Scientist: The target is a PadR family transcriptional regulator from Caulobacter: MASKRKPSAAAQTLLAAFLAGPANWRYGYDLTKETKVGAGTLYPLLDRWARQGLLESEWRAADAPGRPARHAYRLTSAGIVFARTWAISPAVVENLKPSMA

The starting antibody Fv, numbered sequentially along each chain: VH: DVQLQESGPSLVKPSQTLSLTCSVTGDSIGNTMWSWIRKFPGNRLEYMGYVFLRDIIAYNPSLKSRISITRDTSKNQYYLDLNSVTTEDTATYYCANVSKGYWGQGTLVTVSA VL: DIVLTQSPATLSVTPGNSVSLSCRASQSVGSLLHWYQQKSHESPRLLIKFTNELHSGIPSRFSGSGSGTDFTLSINSVETEDFGMYFCQQILSKLFTFGGGTKLEIK

The two are predicted to dock like this:
């Protein structure tokens, strides 16, 4: 079996969002709004990464109408390494340019 | 339940290669990060390195020319080889998945003539 | 290369008293710092994640605080089971370095 060589552009965008504040808990709904990655792509990625130990998750009840995510997610130490490996793909970075910092 | 268990020699002579095995049950070593960490006499911990998924390996720079971490997914084992050991390599060696909080029990390896 | 300096190296305490253990980083690690406990003849045990989040199953008498370069592990009303080594670990860099440790021992 070949390794998962490069994550999809959607996955790379999501990893970059996590890496922007790696200590922070994130919710799926907020991530869909930030990254424009649709729920049908985003939630399977979050689930896979949690199973792989790249994310930890914690259940939290919805606190307001219109909040679809029930789980908060955060990178583990392994997830931080994974995100740093892939979140800055040359293809994604070329579209956004690092100098915009 | 995930268990990690180190195995290998407890005594190694200087200049030889220290070889250890970590056997993992209850989780697949094909996922996430699997590490070697050692504790010296005097209680200092040193992160030696890790294998991460298939594609990422990192080694402590102080060990870079001497260390190799490899794995065998069919046996669900990963390995440490440390070449050209000296008495300063005497330590308790742990295999670990630190992101999930799993540690082996540790194995004391003494390097002595 | 991020160096973590823990102080004091040894801390003697009577059970029931409270203590604080210090960890200072050579450069900012933000909130990316964990605390571990290691009792004699045991493997390290994760206590605190991300500066101040108690790991599952850890008693509430443990707490963490700080940010950037200065971090503290606090133990309210030390119990006899708490004696042992305490390590901080940074997870900012690609290789997760540990502090030199603080030994907590009975006075």
């Amino acid at each position: 079996m070949a390794s998962k060589r490069k994550p999809s552009a959607a996955a790379q965008t999501l990893l970059a969002a996590f890496l922007a504040g790696p200590a922070n808990w994130r919710y799926g709904y907020d991530l869909t709004k930030e990254t424009k990655v649709g729920a049908g792509t985003l939630y399977p990625l979050l689930d896979r990464w949690a199973r792989q130990g790249l994310l930890e998750s914690e259940w939290r009840a919805a606190d307001a109408p219109g909040r679809p995510a029930r789980h908060a997610y955060r990178l583990t130490s392994a997830g931080i390494v994974f995100a740093r490996t892939w979140a800055i793909s040359p293809a994604v970075v070329e579209n956004l340019k690092p100098s915009m910092a | 339940d995930v268990q990690l268990q180190e195995s290998g020699p407890s005594l190694v002579k200087p200049s030889q290669t220290l070889s250890l095995t970590c056997s993992v049950t209850g989780d697949s070593i094909g996922n996430t990060m699997w590490s070697w960490i050692r504790k010296f006499p005097g209680n200092r911990l040193e992160y030696m390195g890790y294998v991460f998924l298939r594609d990422i390996i990192a080694y402590n720079p102080s060990l870079k020319s001497r260390i190799s971490i490899t794995r065998d997914t069919s046996k669900n084992q990963y390995y440490l080889d440390l070449n050209s050991v000296t008495t300063e390599d005497t330590a308790t060696y742990y295999c670990a998945n630190v992101s999930k909080g799993y540690w082996g029990q540790g194995t004391l390896v003494t390097v002595s003539a | 290369d991020i160096v973590l300096t823990q102080s004091p190296a040894t801390l003697s305490v009577t059970p029931g008293n409270s203590v604080s253990l210090s960890c200072r980083a050579s450069q900012s690690v933000g909130s990316l710092l964990h605390w571990y406990q290691q009792k004699s003849h045991e493997s390290p045990r994760l206590l605190i994640k991300f500066t101040n989040e108690l790991h599952s199953g850890i008693p509430s008498r443990f707490s963490g605080s700080g940010s950037g370069t200065d971090f503290t592990l606090s133990i309210n009303s030390v119990e006899t089971e708490d004696f042992g080594m305490y390590f901080c670990q940074q997870i900012l860099s690609k290789l997760f370095t540990f502090g030199g440790g603080t030994k907590l021992e009975i006075k």

The structures and effects discussed here are a model's predictions, unverified by experiment.

What does the first round, heavy T32Q/M33W/I56S, do?

Colleague: It gives a much poorer predicted binder. Heavy Met33 packs against target Ala78 and Val81, while Thr32 and Ile56 contribute little. Tryptophan may be too bulky there, but the variant has no reliable pose to confirm that.

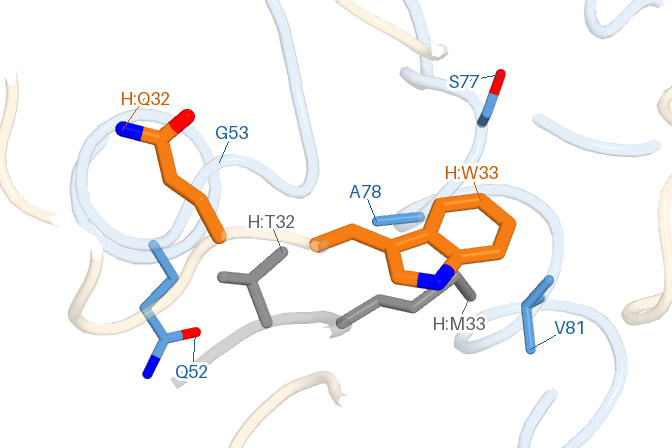
Heavy M33W/T32Q near target Gln52, Ala78 and Val81, with old side chains gray, new ones orange and target residues blue. Dashes in these pictures mark polar contacts in a single prediction; only those that persist from model to model count as bonds in the text.

Scientist: And light F50D/E53V/L92E?

Colleague: That is predicted to be strongly deleterious, leaving the pose uncertain. Light Phe50 normally rests on target Ala23 and Arg74, and light Glu53 hydrogen-bonds to target Trp25 and salt-bridges Arg74. Removing both ring and salt bridge plausibly hurts. Light Leu92 meets target Arg84 through its backbone.

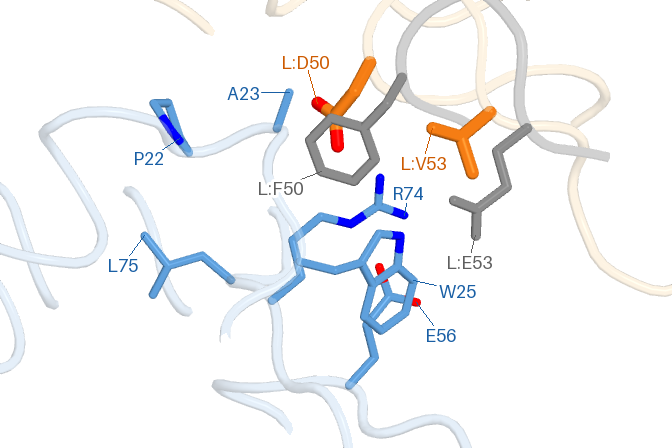
Light F50D/E53V beside target Ala23, Trp25 and Arg74.

Scientist: What about heavy K100N alone?

Colleague: It is a poorer predicted binder. The lysine only grazes target Arg51 and Gly53, and asparagine makes no lasting contact. Heavy Thr32 settles on target Gly53 while light Ile91 leaves target Ser77, so the cost may be indirect.

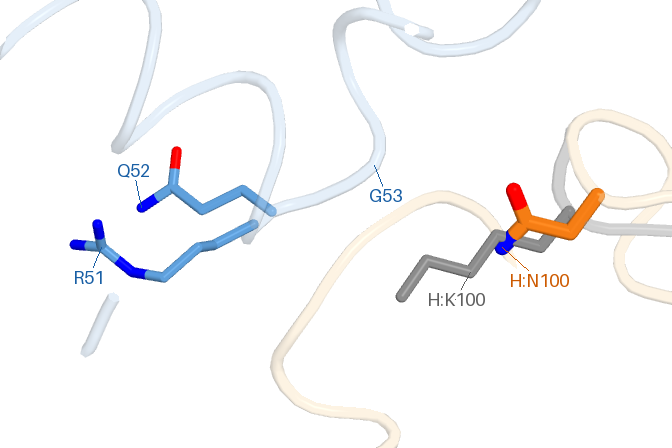
Heavy K100N near target Arg51 and Gly53.

Scientist: Next, heavy R54Q/S99N with light F96I?

Colleague: The combination is predicted to be deleterious. Heavy Asn99 gains hydrogen bonds to target Thr76 and the backbone of Gly53, Ser77 and Ala78, and heavy position 54 stays peripheral. However, light Phe96's packing on target Ser77 and Val81 disappears, perhaps outweighing those bonds.

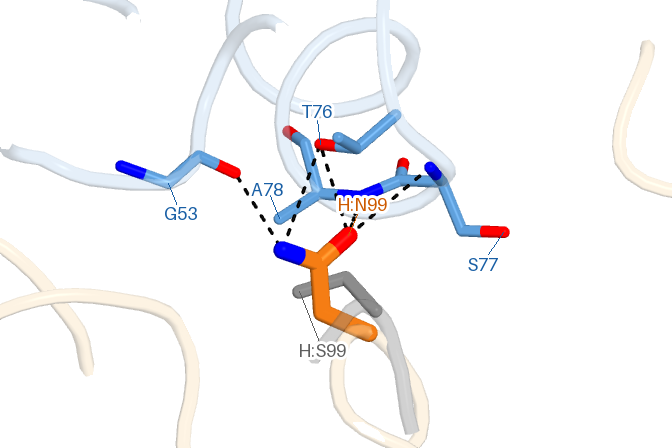
Heavy S99N among target Gly53, Thr76, Ser77 and Ala78.

Scientist: How does light F50L/E53R/K94M fare?

Colleague: It is a far poorer predicted binder, with no dependable pose. Light Arg53 would put positive charge beside target Arg74, replacing a salt bridge with likely repulsion. The ring at light 50 goes too, so blame cannot be assigned.

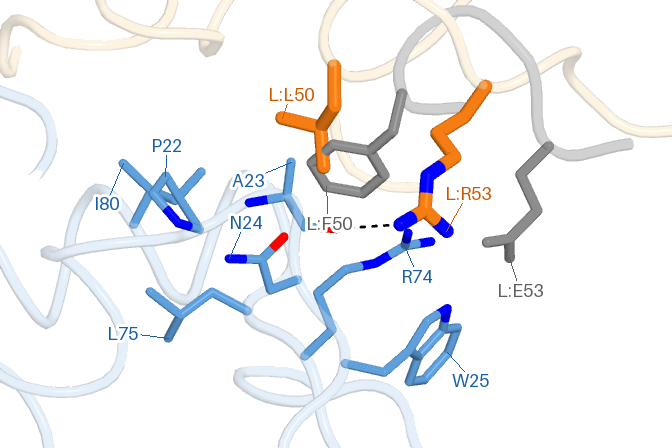
Light F50L/E53R near target Ala23, Trp25 and Arg74.

Scientist: And the framework change light K49M?

Colleague: It is predicted to be deleterious, and the pose becomes uncertain. Light Lys49 salt-bridges target Glu56, which uncharged methionine cannot do. That attraction apparently outweighs the lysine's closeness to positive target Arg74.

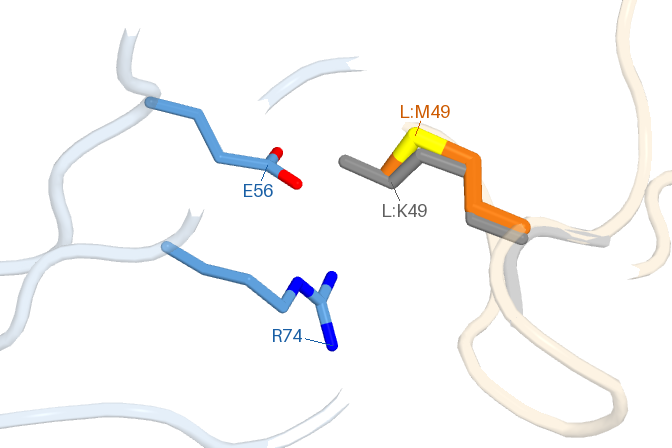
Light K49M, laid onto the earlier design's pose, beside target Glu56 and Arg74.

Scientist: What of heavy L53V with light F50T/E53D?

Colleague: The prediction is strongly deleterious, without a trustworthy pose. Heavy Leu53 packs on target Phe82, and valine has less reach. Light Asp53 keeps its negative charge, but threonine probably cannot cover target Ala23 and Arg74 as light Phe50 does.

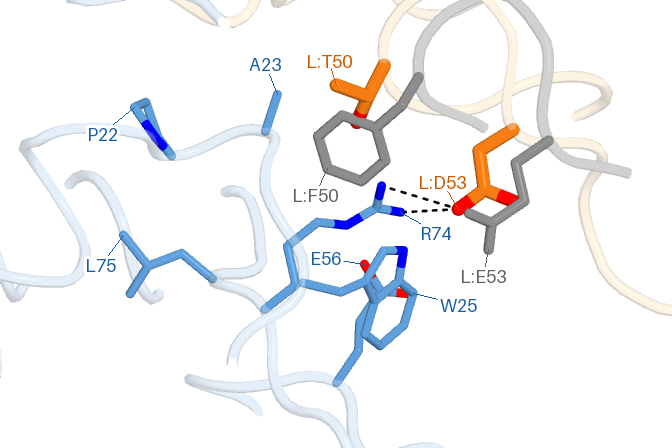
Light F50T/E53D facing target Ala23, Trp25 and Arg74.

Scientist: Does light F96I matter by itself?

Colleague: Yes, it makes a poorer predicted binder. Isoleucine loses the ring's contacts with target Ser77 and Val81, although heavy Ser99 now packs on Ser77. This helix seems to need the larger side chain.

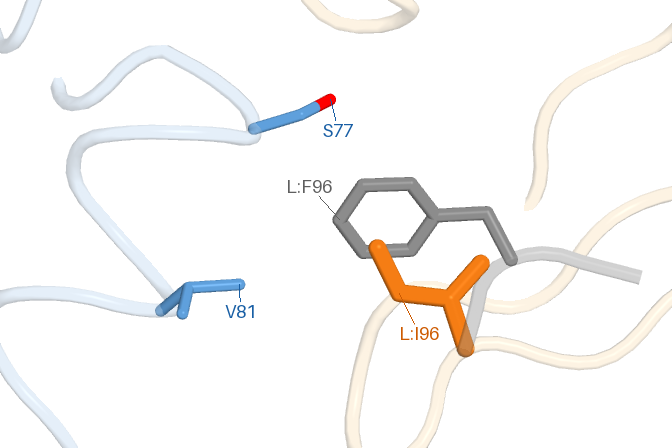
Light F96I opposite target Ser77 and Val81.

Scientist: How about heavy N31R/K100Y with light F50Y?

Colleague: Together they are predicted to be deleterious. Heavy Arg31 and light Tyr50 keep the old packing and add hydrogen bonds to the backbone of target Arg51 and Leu75, respectively, while heavy Tyr100 contributes little. But heavy Met33 loses target Val81 and light Ile91 loses target Ser77, which may cost more.

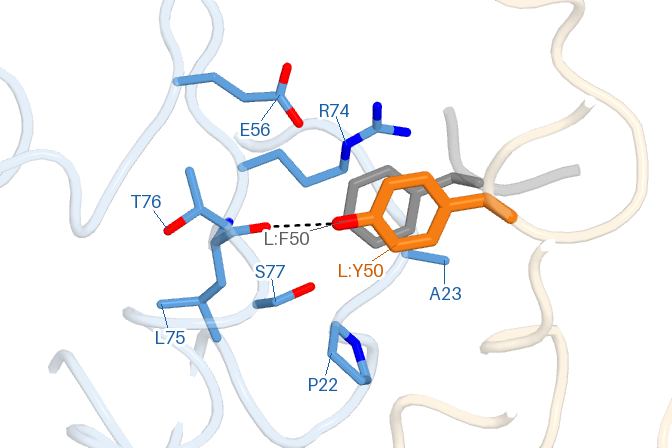
Light F50Y near target Ala23, Arg74 and Leu75.

Scientist: And heavy T32Y/M33I with light K49T?

Colleague: This is a much poorer predicted binder, with no settled pose. Threonine cannot form the salt bridge to target Glu56, and branched isoleucine may fit target Ala78 and Val81 less well than flexible heavy Met33.

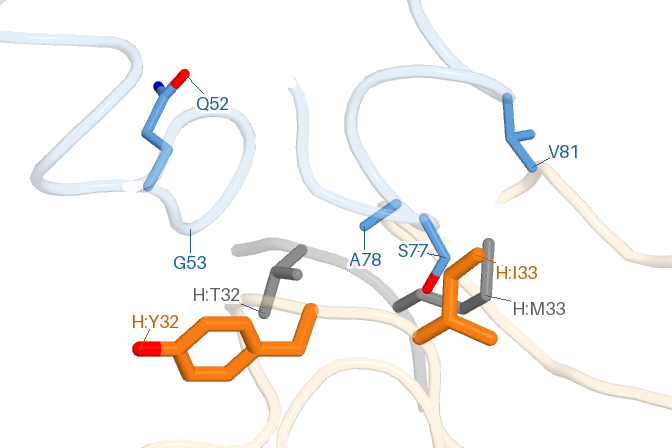
Heavy M33I/T32Y near target Gln52, Ala78 and Val81.

Scientist: What happens with heavy S99G and light L92P/S93N?

Colleague: They are predicted to be neutral, so the starting sequence remains the working design. Proline at light 92 loses the backbone hydrogen bond to target Arg84, but light Ile91 supplies one instead, possibly compensating. Heavy 99 and light 93 make only glancing contact either way.

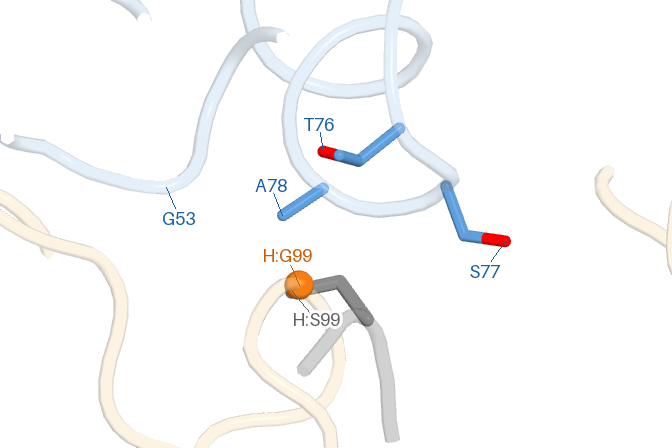
Heavy S99G beside target Gly53, Thr76 and Ala78.

Scientist: Then heavy N31L with light L32I/F50Y?

Colleague: That yields a poorer predicted binder. Heavy Leu31 loses asparagine's contact with target Gln52. Light Ile32 keeps target Pro22 but gives up Ile80. Light Tyr50 picks up Ile80 and bonds to the target Leu75 backbone, apparently without making up the difference.

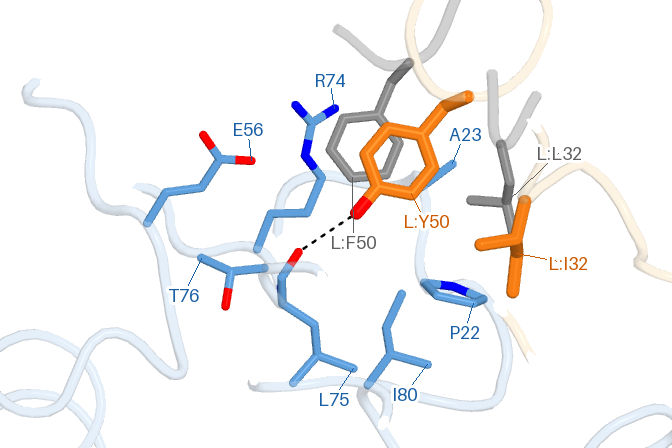
Light F50Y/L32I near target Pro22, Arg74, Leu75 and Ile80.

Scientist: What does heavy R54Y do?

Colleague: It is predicted to be beneficial and joins the working design. Arginine merely brushes target Ser3, whereas tyrosine packs against target Lys4 and Phe82. A neutral ring probably suits that aromatic and positively charged neighborhood better.

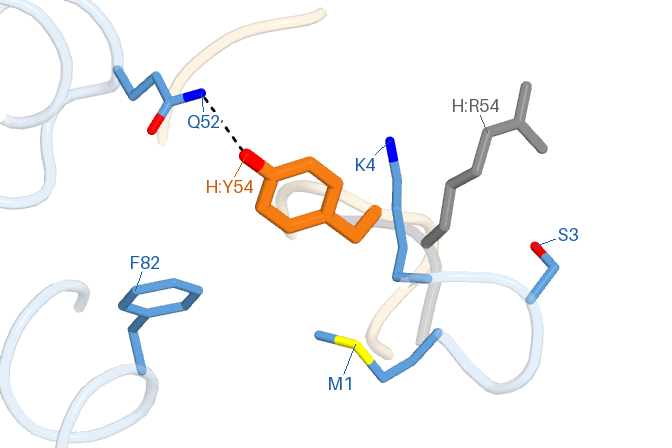
Heavy R54Y near target Ser3, Lys4 and Phe82.

Scientist: On that background, heavy T32N/K100N with light E53D?

Colleague: The result is a better predicted binder, and all three carry forward. Heavy Asn32 retains a backbone hydrogen bond with target Gln52 but loses packing on Gly53, and heavy 100 has no steady contact either way. Light Asp53 keeps the salt bridge to target Arg74 but loses the bond to Trp25. These contacts do not explain the gain, and K100N alone was unfavorable earlier.

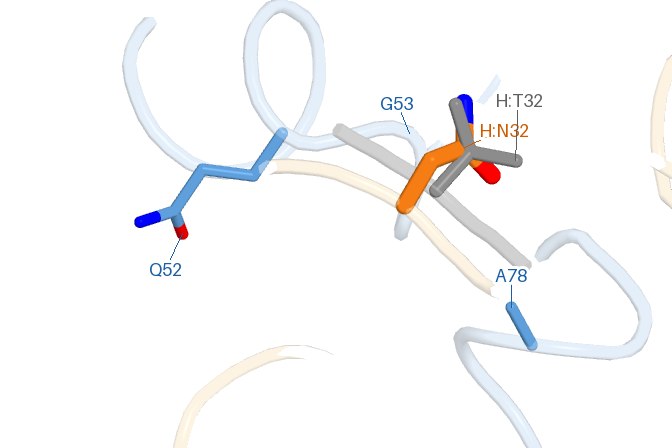
Heavy T32N beside target Gln52, Gly53 and Ala78.

Scientist: And light F50Y on its own?

Colleague: It is predicted to be neutral and is not kept. Both rings cover target Ala23, Arg74 and Ile80. Tyrosine adds a hydrogen bond to the target Leu75 backbone, while heavy Tyr54 loses target Lys4. The ring seems to matter more than the hydroxyl.

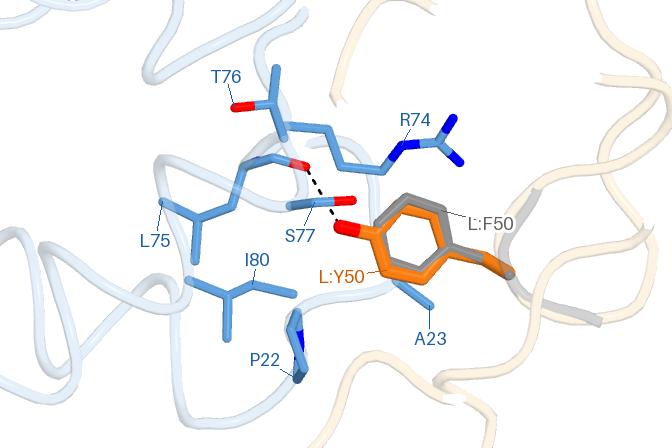
Light F50Y against target Ala23, Arg74, Leu75 and Ile80.

Scientist: What about heavy F52I with light L92S/K94N?

Colleague: They are predicted to be beneficial, and all enter the working design. Heavy Ile52 still packs on target Ala78, Val81 and Phe82, though not Leu54, and heavy Tyr50 now reaches Val81. Light Ser92 preserves the backbone bond to target Arg84, and light Asn94 adds a hydrogen bond there that lysine lacked. These gains may outweigh lost contacts to target Lys4 and Ser77, but no single change can be credited.

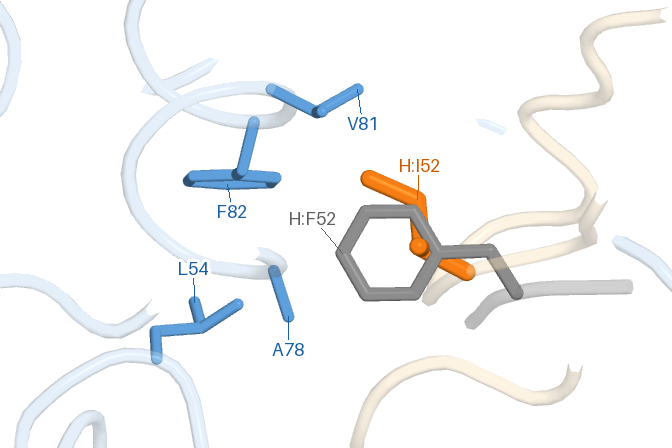
Heavy F52I against target Leu54, Ala78, Val81 and Phe82.

Scientist: And heavy N31Y/Y54R/D55G?

Colleague: The predicted effect is neutral, so the working design stands. Heavy Tyr31 keeps contact with target Gln52, and heavy Gly55 only skims the target's N-terminus. Heavy Arg54 and Ile52 let go of target Phe82, but heavy Leu53 and Ile56 take it up, perhaps explaining why tyrosine is dispensable here.

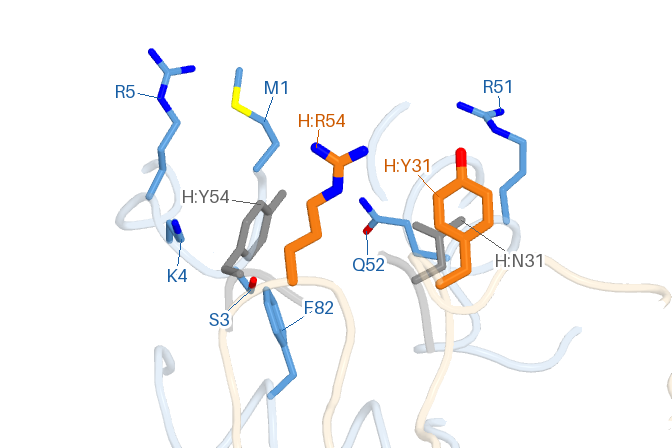
Heavy Y54R/N31Y near target Ser3, Gln52 and Phe82.

Scientist: Which design comes out best overall?

Colleague: The one carrying heavy T32N/F52I/R54Y/K100N and light E53D/L92S/K94N. It is a far better predicted binder than the start, with a confidently modelled interface: VH: DVQLQESGPSLVKPSQTLSLTCSVTGDSIGNNMWSWIRKFPGNRLEYMGYVILYDIIAYNPSLKSRISITRDTSKNQYYLDLNSVTTEDTATYYCANVSNGYWGQGTLVTVSA VL: DIVLTQSPATLSVTPGNSVSLSCRASQSVGSLLHWYQQKSHESPRLLIKFTNDLHSGIPSRFSGSGSGTDFTLSINSVETEDFGMYFCQQISSNLFTFGGGTKLEIK

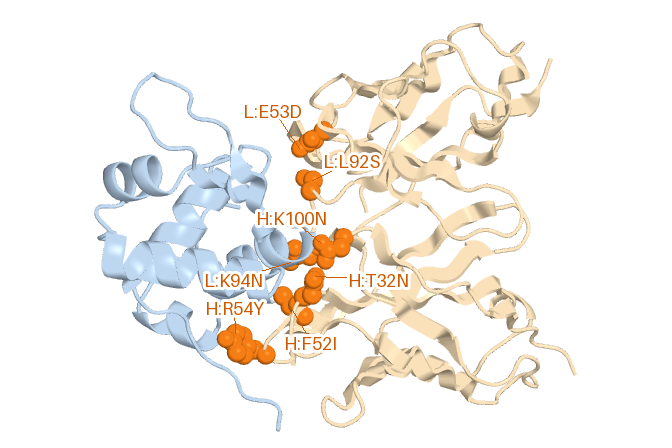
The final complex, target pale blue and binder pale orange, with side chains that differ from the start as orange spheres.

Scientist: So what does this target want from a binder?

Colleague: The predictions favor hydrophobic cover for the target helix bearing Ser77, Ala78, Val81 and Phe82. Heavy Met33, Tyr50, Ile52 and Tyr54 provide it, with light Ile91 and the ring of light Phe96.

On the target's strands, they favor lysine at light 49 for Glu56, and an aromatic ring at light 50 plus an acid at light 53 for Arg74. Around the edges, heavy Asn31 and Asn32 meet target Gln52, while light Ser92 and Asn94 hydrogen-bond to target Arg84.

The clearest things to avoid are removing light Lys49's charge and swapping light Phe96 for isoleucine. Replacing heavy Met33, the ring at light 50 or the acid at light 53 with a different kind of side chain also looks risky, though each occurs only alongside other changes. Extra hydrogen bonds are not predicted to pay when existing packing is lost.